Q: What is the target?

A: A DUF5133 domain-containing protein from Streptomyces, possibly just one domain of it. The binder is a nanobody.

Q: Here are the starting sequences.

Target: MLLPDRNTVDRLLRQYRAQERTVLARPCDLSARRRFEDTAYTLCVLMGERTAREAVHAAERHLGGSHPASRQALEGLPGA

Nanobody: EVQLVESGGGLVQAGGSLRLSCVASGITDSRYAMAWYRQPPGNERDWVATIARETKVYADSVKGRFTVSRDNAKNTLYLQMNSLEPEDTATYYCWDYKSSIWGQGTLVTVSS

Predicted structure:
Amino acid sequence: MLLPDRNTVDRLLRQYRAQERTVLARPCDLSARRRFEDTAYTLCVLMGERTAREAVHAAERHLGGSHPASRQALEGLPGA
Amino acid sequence: EVQLVESGGGLVQAGGSLRLSCVASGITDSRYAMAWYRQPPGNERDWVATIARETKVYADSVKGRFTVSRDNAKNTLYLQMNSLEPEDTATYYCWDYKSSIWGQGTLVTVSS
């Protein structure tokens, strides 16, 4: 399967991280939770991974190529 | 079994617009992600756009010019292509992420 370009992956990963922070700051906001879950699903689909954690890792590798030190790995929230 | 049929391709002048359709059999709701890819003559297949639930994402080369959408009642995926350029000339393919199948493609030719 062919991956999206690096700029698209970068923007989606930034959106995922921003929405994760929003969910953590406002745990009772169901609309924020749904948006975060939708973004996590989209990232999983685009990166070909089953979990948000794996998808984030794959996205970071795609953006950094073979240089893991150029971007810190992020611990993702569990899916759903 | 899922089947995908693309249509709407044709010859158009640069600056023009086309709307592509992809009718999917066996897909009944919007939970399934779908995408458009394109293969320029003599080149490899490139990703164009994905719609996943409520999220739409685009390749940089088409952002602002192309819009992906779908009609859940008709099981149809659309690609509205505006401000077409000769570089958009390609066979356009529909892709279903769940079944990992391609449609047969529809040819778009953009003349200068």

Where is the site?

A: It spans the target's N-terminal residues, Met1 to Asp5, and helical stretches from Asn7 to Gln15 and Glu37 to Leu46. Numbering runs sequentially along each chain, without an antibody scheme. All structures and binding outcomes here are computed predictions, not measurements. Each step alters the template, the best design so far.

Q: Is there any binding benefit from p.Thr55Ser/p.Tyr97Met?

A: None; it is a predicted liability. The changes trim a methyl group in CDR2 and remove an aromatic ring in CDR3. Neither the starting design nor this variant is placed reliably on the target, so contacts cannot explain the decline.

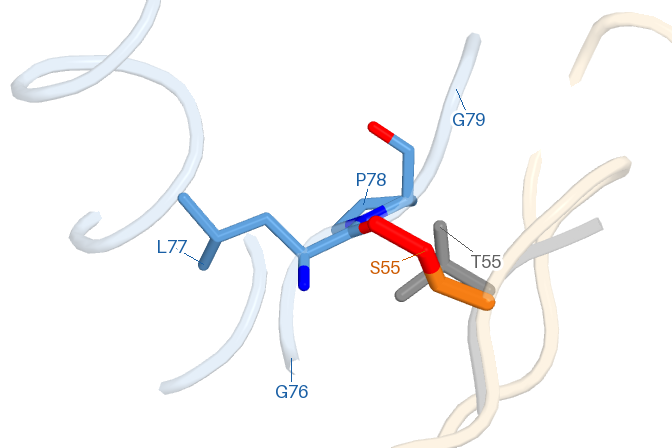
The p.Thr55Ser change near target Gly76 to Gly79, with the old binder laid onto the new pose, the old side chain gray, the new one orange and target residues blue. These views use one predicted model apiece and draw its polar contacts as dashes; the text follows the consensus of the predictions, so the two can differ.

Q: Could p.Tyr32Arg/p.Val57Ala/p.Ala59Gly give the binder a tighter hold on the target?

A: No, the modelled hold is looser. CDR1 gains a positive charge and two CDR2 side chains shrink. The placement is still uncertain, so the cause is unclear, and the starting design remains the template.

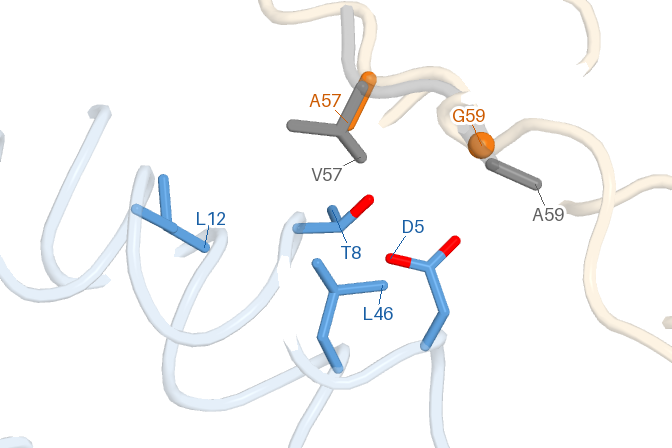
The p.Val57Ala/p.Ala59Gly changes with target Asp5, Thr8, Leu12 and Leu46.

Q: Does p.Glu54Ser/p.Ser100Arg render the binder less effective at binding?

A: No, it is predicted to be far more effective, and it becomes the template. A credible pose emerges, with Ser54 in CDR2 grazing target Asp38, while Arg100 in CDR3 makes no lasting contact. Removing a negative charge beside an aspartate plausibly relieves repulsion, though the two changes are not tested separately.

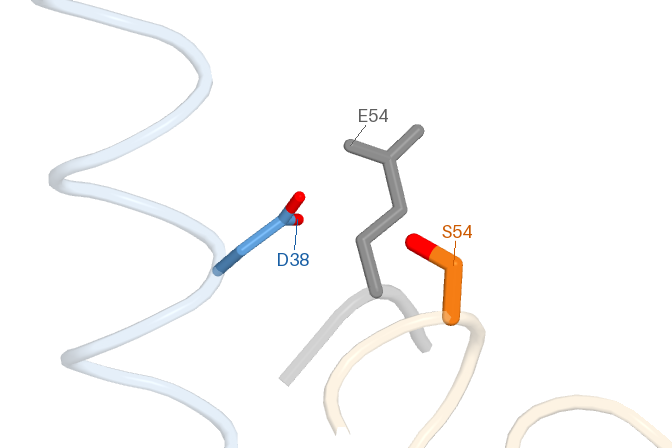
The p.Glu54Ser change with target Asp38.

Q: Give a verdict on p.Thr55Ile/p.Lys56Ile: tighter, looser or the same binding?

A: Tighter, by prediction, and both CDR2 changes carry forward. Thr55 rests against target Thr42, whereas Ile55 also reaches Asp38 and Thr39. Binder Arg53 gains packing against Asp38 too. Residue 56 has no consistent contact in either form, so the larger nonpolar surface at 55 is the likelier explanation.

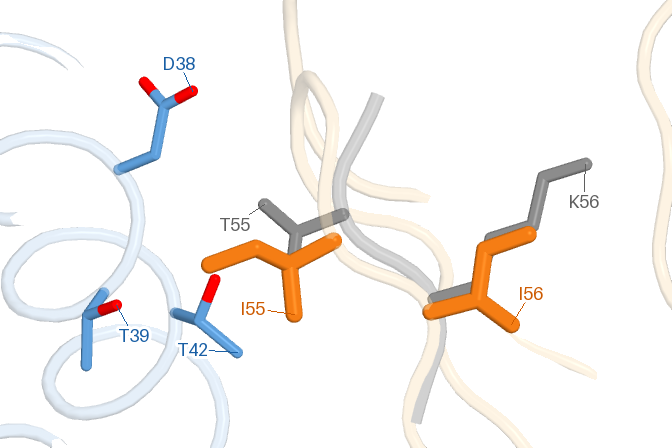
The p.Thr55Ile/p.Lys56Ile changes with target Asp38, Thr39 and Thr42.

Q: Does binding benefit from p.Ala33Leu/p.Ala52Gln/p.Val57Asn?

A: No, it is a large predicted liability, and the pose becomes unreliable. In the template, Ala33 in CDR1 lies against target Tyr41 and Val45, with a backbone hydrogen bond to Tyr41. Ala52 in CDR2 meets Tyr41 and Thr42, and Val57 meets Leu46. Enlarging the alanines may crowd the helix, and asparagine is a poor partner for leucine.

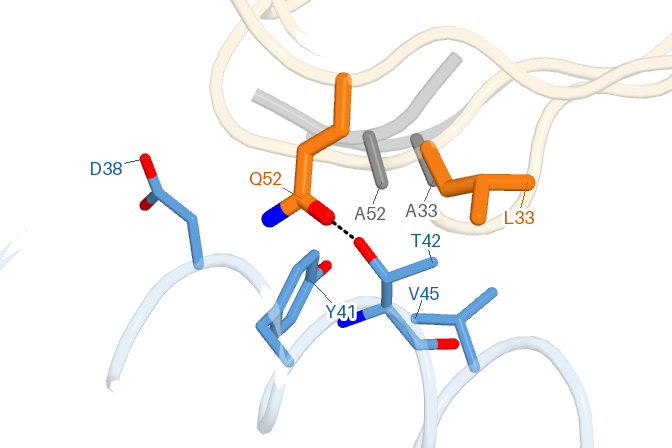
The p.Ala33Leu/p.Ala52Gln changes with target Asp38, Tyr41, Thr42 and Val45.

Q: Could p.Tyr32Ile/p.Arg53Ile/p.Tyr58Ser tighten the hold?

A: No, the expected hold stays similar, and the template is kept. In CDR2, Ile53 still lies against target Asp38 and Tyr41, but arginine's salt bridge to Asp38 goes, as does Ser54's hydrogen bond to it. Ile32 meets Tyr41 more fully than tyrosine does, framework Trp102 gains target Met1, and residue 58 stays peripheral. Added packing may offset the lost polar bonds.

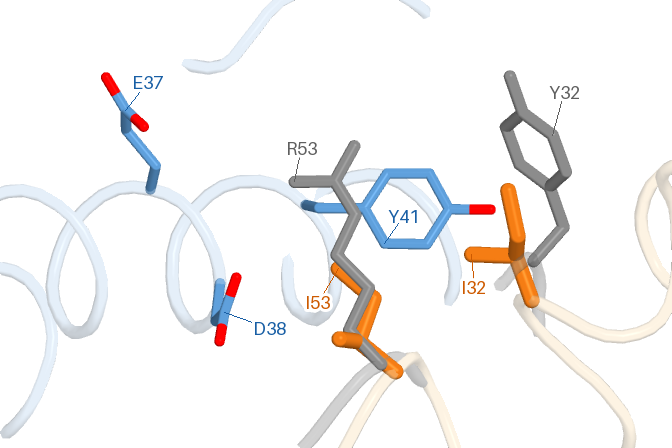
The p.Arg53Ile/p.Tyr32Ile changes with target Glu37, Asp38 and Tyr41.

Q: Does p.Ser54Trp/p.Tyr58Arg make the binder less effective?

A: Yes, far less effective in the prediction. Ser54 hydrogen-bonds to target Asp38, which the bulky tryptophan only brushes. Tyr58 skims target Thr8 and Arg11, and Arg58 skims just Thr8. A poor fit at 54, or a positive charge near Arg11, could be responsible.

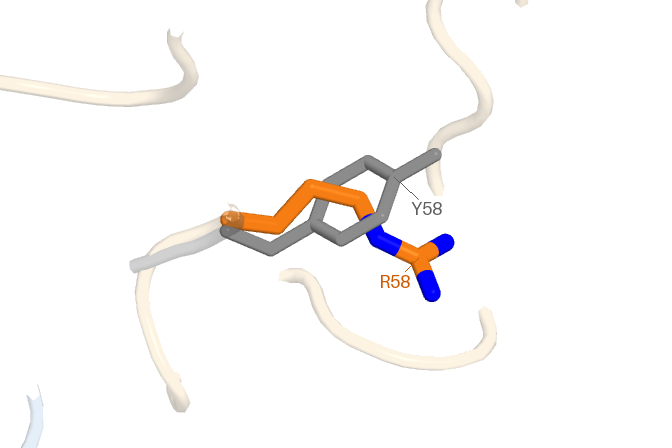
The p.Tyr58Arg change, with no target residue close enough to be drawn.

Q: What is the verdict on p.Ala59Asn/p.Tyr97Val?

A: Looser predicted binding. Val97 keeps tyrosine's contact with target Val45. Ala59 lightly touches target Asp5 and Thr8, and Asn59 only Asp5. Valine may cover less surface than the ring, but these small contact differences explain little.

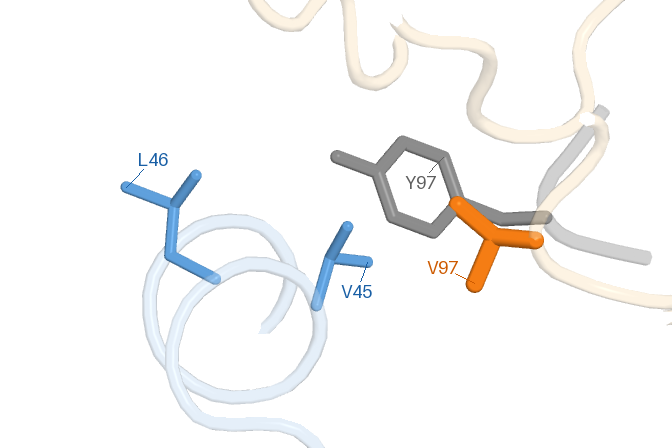
The p.Tyr97Val change with target Val45 and Leu46.

Q: Any binding benefit from p.Ala52Tyr/p.Ile55Glu?

A: None; the predicted cost is large, and no dependable pose remains. Tyrosine probably overfills the space where Ala52 meets target Tyr41 and Thr42. Glutamate puts a negative charge where Ile55 rests on Asp38, Thr39 and Thr42, inviting repulsion from the aspartate.

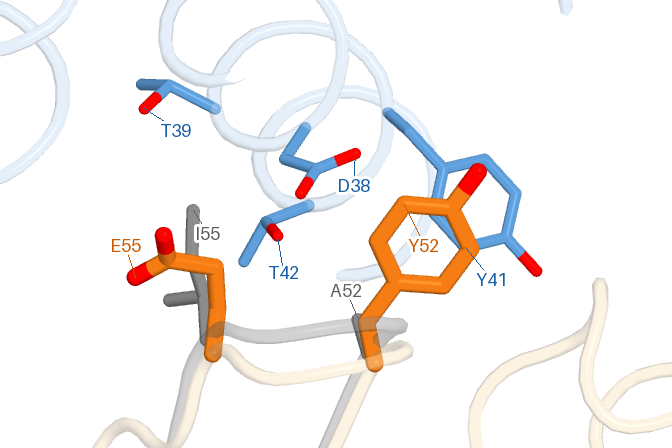
The p.Ala52Tyr/p.Ile55Glu changes, laid onto the earlier design's pose, with target Asp38, Thr39, Tyr41 and Thr42.

Q: Could p.Arg53Ser/p.Val57Gly/p.Tyr97Leu give a tighter hold?

A: No, the computed hold is much looser, and the binder's position becomes uncertain. All three side chains shrink at points of contact: Arg53 with target Asp38 and Tyr41, Val57 with Leu46, and Tyr97 with Val45. Their combined loss of surface is a plausible cause.

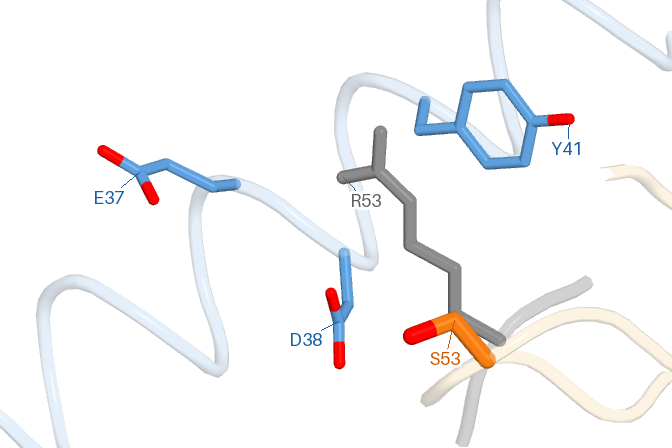
The p.Arg53Ser change, laid onto the earlier design's pose, with target Glu37, Asp38 and Tyr41.

Q: Is the binder less effective with p.Arg31Asp/p.Ser54Tyr/p.Ile55Glu?

A: Yes, it is predicted to be much less effective. Tyr54 loses serine's hydrogen bond to target Asp38, and binder Arg53 loses its packing there. Glu55 hydrogen-bonds to Thr42 but gives up Thr39 and sits against Asp38, a like charge. Residue 31 in CDR1 only grazes Tyr41 either way, so suspicion falls on the CDR2 pair.

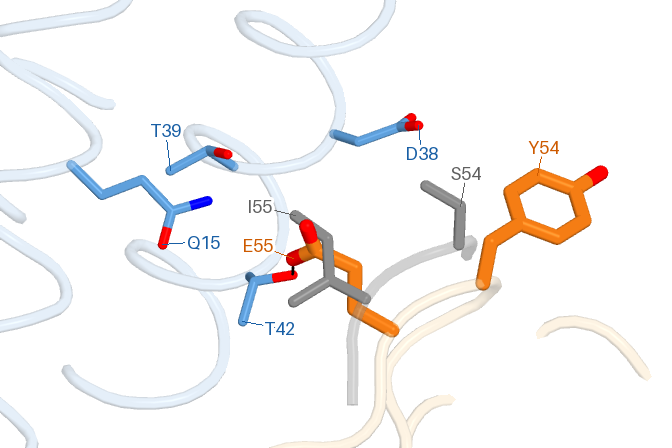
The p.Ile55Glu/p.Ser54Tyr changes with target Gln15, Asp38, Thr39 and Thr42.

Q: Tighter, looser or the same with p.Arg53Tyr/p.Ser54Ala?

A: Much looser, as modelled. Tyr53 still lies against target Asp38 and Tyr41, but the salt bridge is gone, and Ala54 has no hydroxyl to bond with Asp38. The Ile53 variant loses both bonds without a net cost, so their loss is not the whole story; the difference may be that no new packing compensates here.

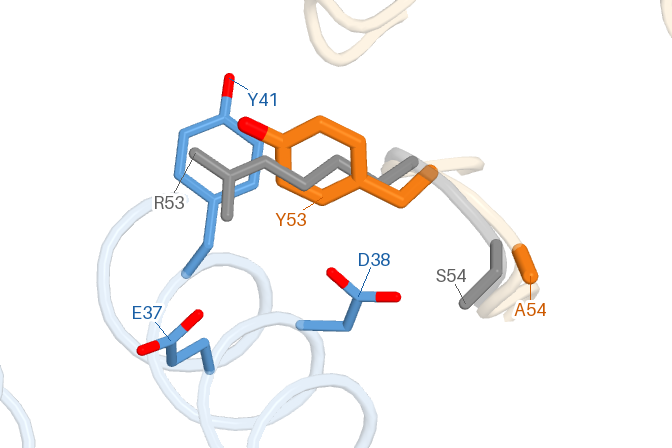
The p.Arg53Tyr/p.Ser54Ala changes with target Glu37, Asp38 and Tyr41.

Q: Is there a binding benefit from p.Arg31Asp/p.Ile55Leu/p.Val57Leu?

A: Yes, a predicted benefit, and this becomes the template. Residue 31 goes from grazing target Tyr41 to a backbone hydrogen bond with it. Leu55 keeps isoleucine's contacts with Asp38, Thr39 and Thr42. Leu57 reaches target Leu12 instead of Leu46, which framework Trp47 also leaves. The leucines may fit better, but no single change can be credited, and Asp31 lacks that bond in the earlier variant carrying it.

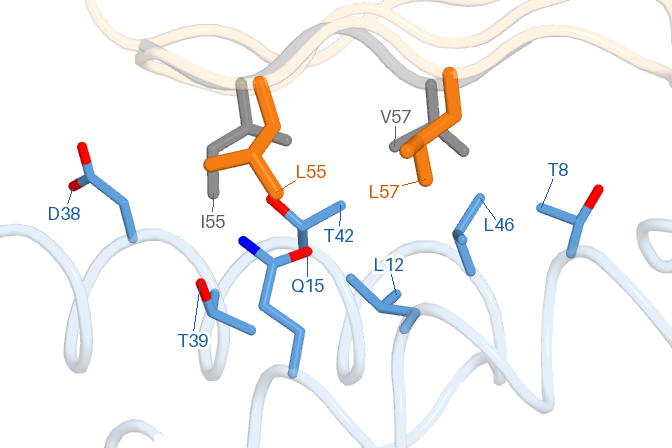
The p.Ile55Leu/p.Val57Leu changes with target Leu12, Asp38, Thr39, Thr42 and Leu46.

Q: Could p.Ala33Pro/p.Arg53Gln/p.Ala59Thr strengthen the hold?

A: No, the expected hold is far looser, with no trustworthy pose. Proline may distort the backbone where Ala33 meets target Tyr41 and Val45, and glutamine cannot reproduce Arg53's salt bridge to Asp38. Ala59 only skims target Asp5, making it a less obvious suspect.

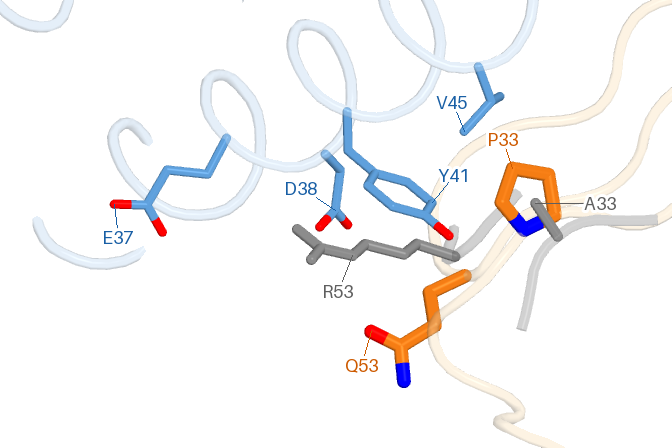
The p.Arg53Gln/p.Ala33Pro changes, laid onto the earlier design's pose, with target Glu37, Asp38, Tyr41 and Val45.

Q: Does p.Asp31Glu/p.Ala52Asp/p.Leu55Gln render the binder less effective?

A: Yes, less effective by prediction. Asp52 and Gln55 both hydrogen-bond to target Thr42, and Leu57 gains Leu46. However, Gln55 leaves Asp38 and Thr39, Glu31 loses the backbone bond to Tyr41, and Ala33 slips off that ring. At Asp38, Arg53 loses packing and Ser54 trades its hydrogen bond for simple contact. The new polar bonds apparently do not repay the disturbed fit.

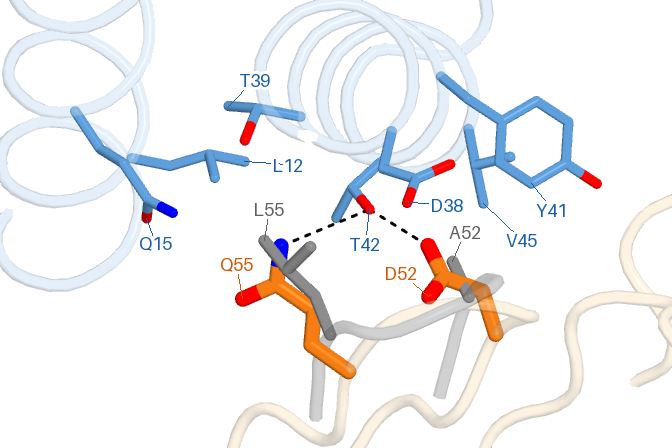
The p.Leu55Gln/p.Ala52Asp changes with target Asp38, Thr39, Tyr41 and Thr42.

Q: And the verdict on p.Ala52Asn/p.Leu55His?

A: Far looser predicted binding, and the pose is no longer dependable. Ala52 and Leu55 both lie against target Thr42, with Tyr41 on one side and Asp38 and Thr39 on the other. More polar replacements, with added bulk at 52, probably spoil that close fit.

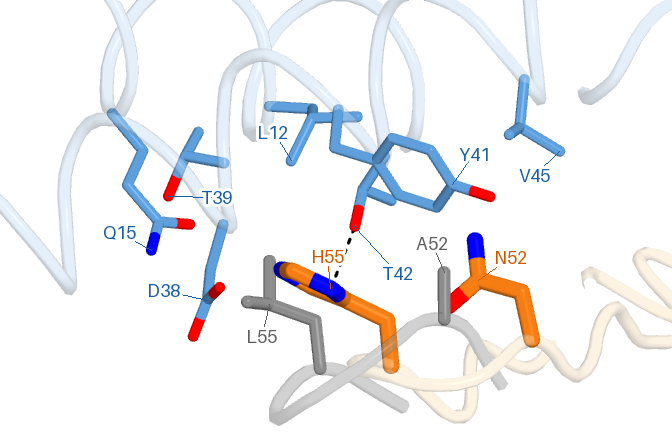
The p.Leu55His/p.Ala52Asn changes with target Asp38, Thr39, Tyr41 and Thr42.

Q: Which design is best overall?

A: The one carrying p.Arg31Asp/p.Glu54Ser/p.Thr55Leu/p.Lys56Ile/p.Val57Leu/p.Ser100Arg. It is predicted to bind far better than the start, with a confidently modelled interface.

Its sequence: EVQLVESGGGLVQAGGSLRLSCVASGITDSDYAMAWYRQPPGNERDWVATIARSLILYADSVKGRFTVSRDNAKNTLYLQMNSLEPEDTATYYCWDYKSRIWGQGTLVTVSS

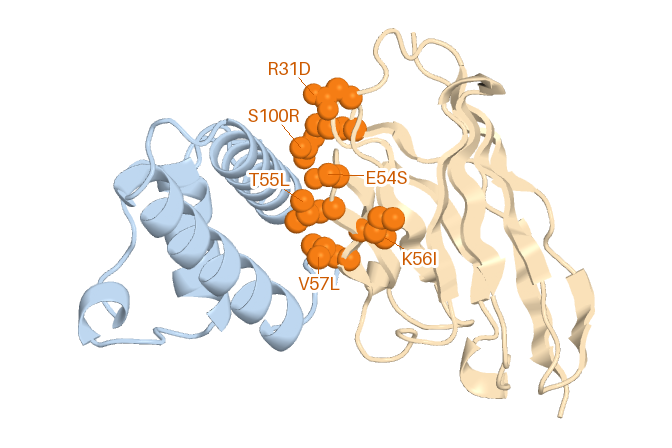
The whole final complex, with the target pale blue, the binder pale orange and side chains that differ from the start as orange spheres.

Q: What does this target want from a binder?

A: The predictions favor a close fit along the target helix from Asp38 to Leu46, largely through CDR2. That means alanines at binder positions 33 and 52 against target Tyr41, leucine or isoleucine at 55 over Asp38, Thr39 and Thr42, and leucine at 57 toward Leu12. Arg53 and Ser54 suit target Asp38, although isoleucine at 53 is tolerated in one combination. Binder Asp31 adds a backbone bond to Tyr41, Thr50 meets Leu46, and Tyr97 covers Val45.

The framework contributes too, though no step varies it: Tyr37, Trp47 and Trp102 engage the target's N-terminal residues, and Asp60 forms a salt bridge with target Arg11.

The predictions disfavor larger residues at binder positions 33 and 52, acidic or bulky ones at 54, and polar or charged replacements for the aliphatic side chain at 55. Since every step combines changes, these preferences are inferred from patterns across variants.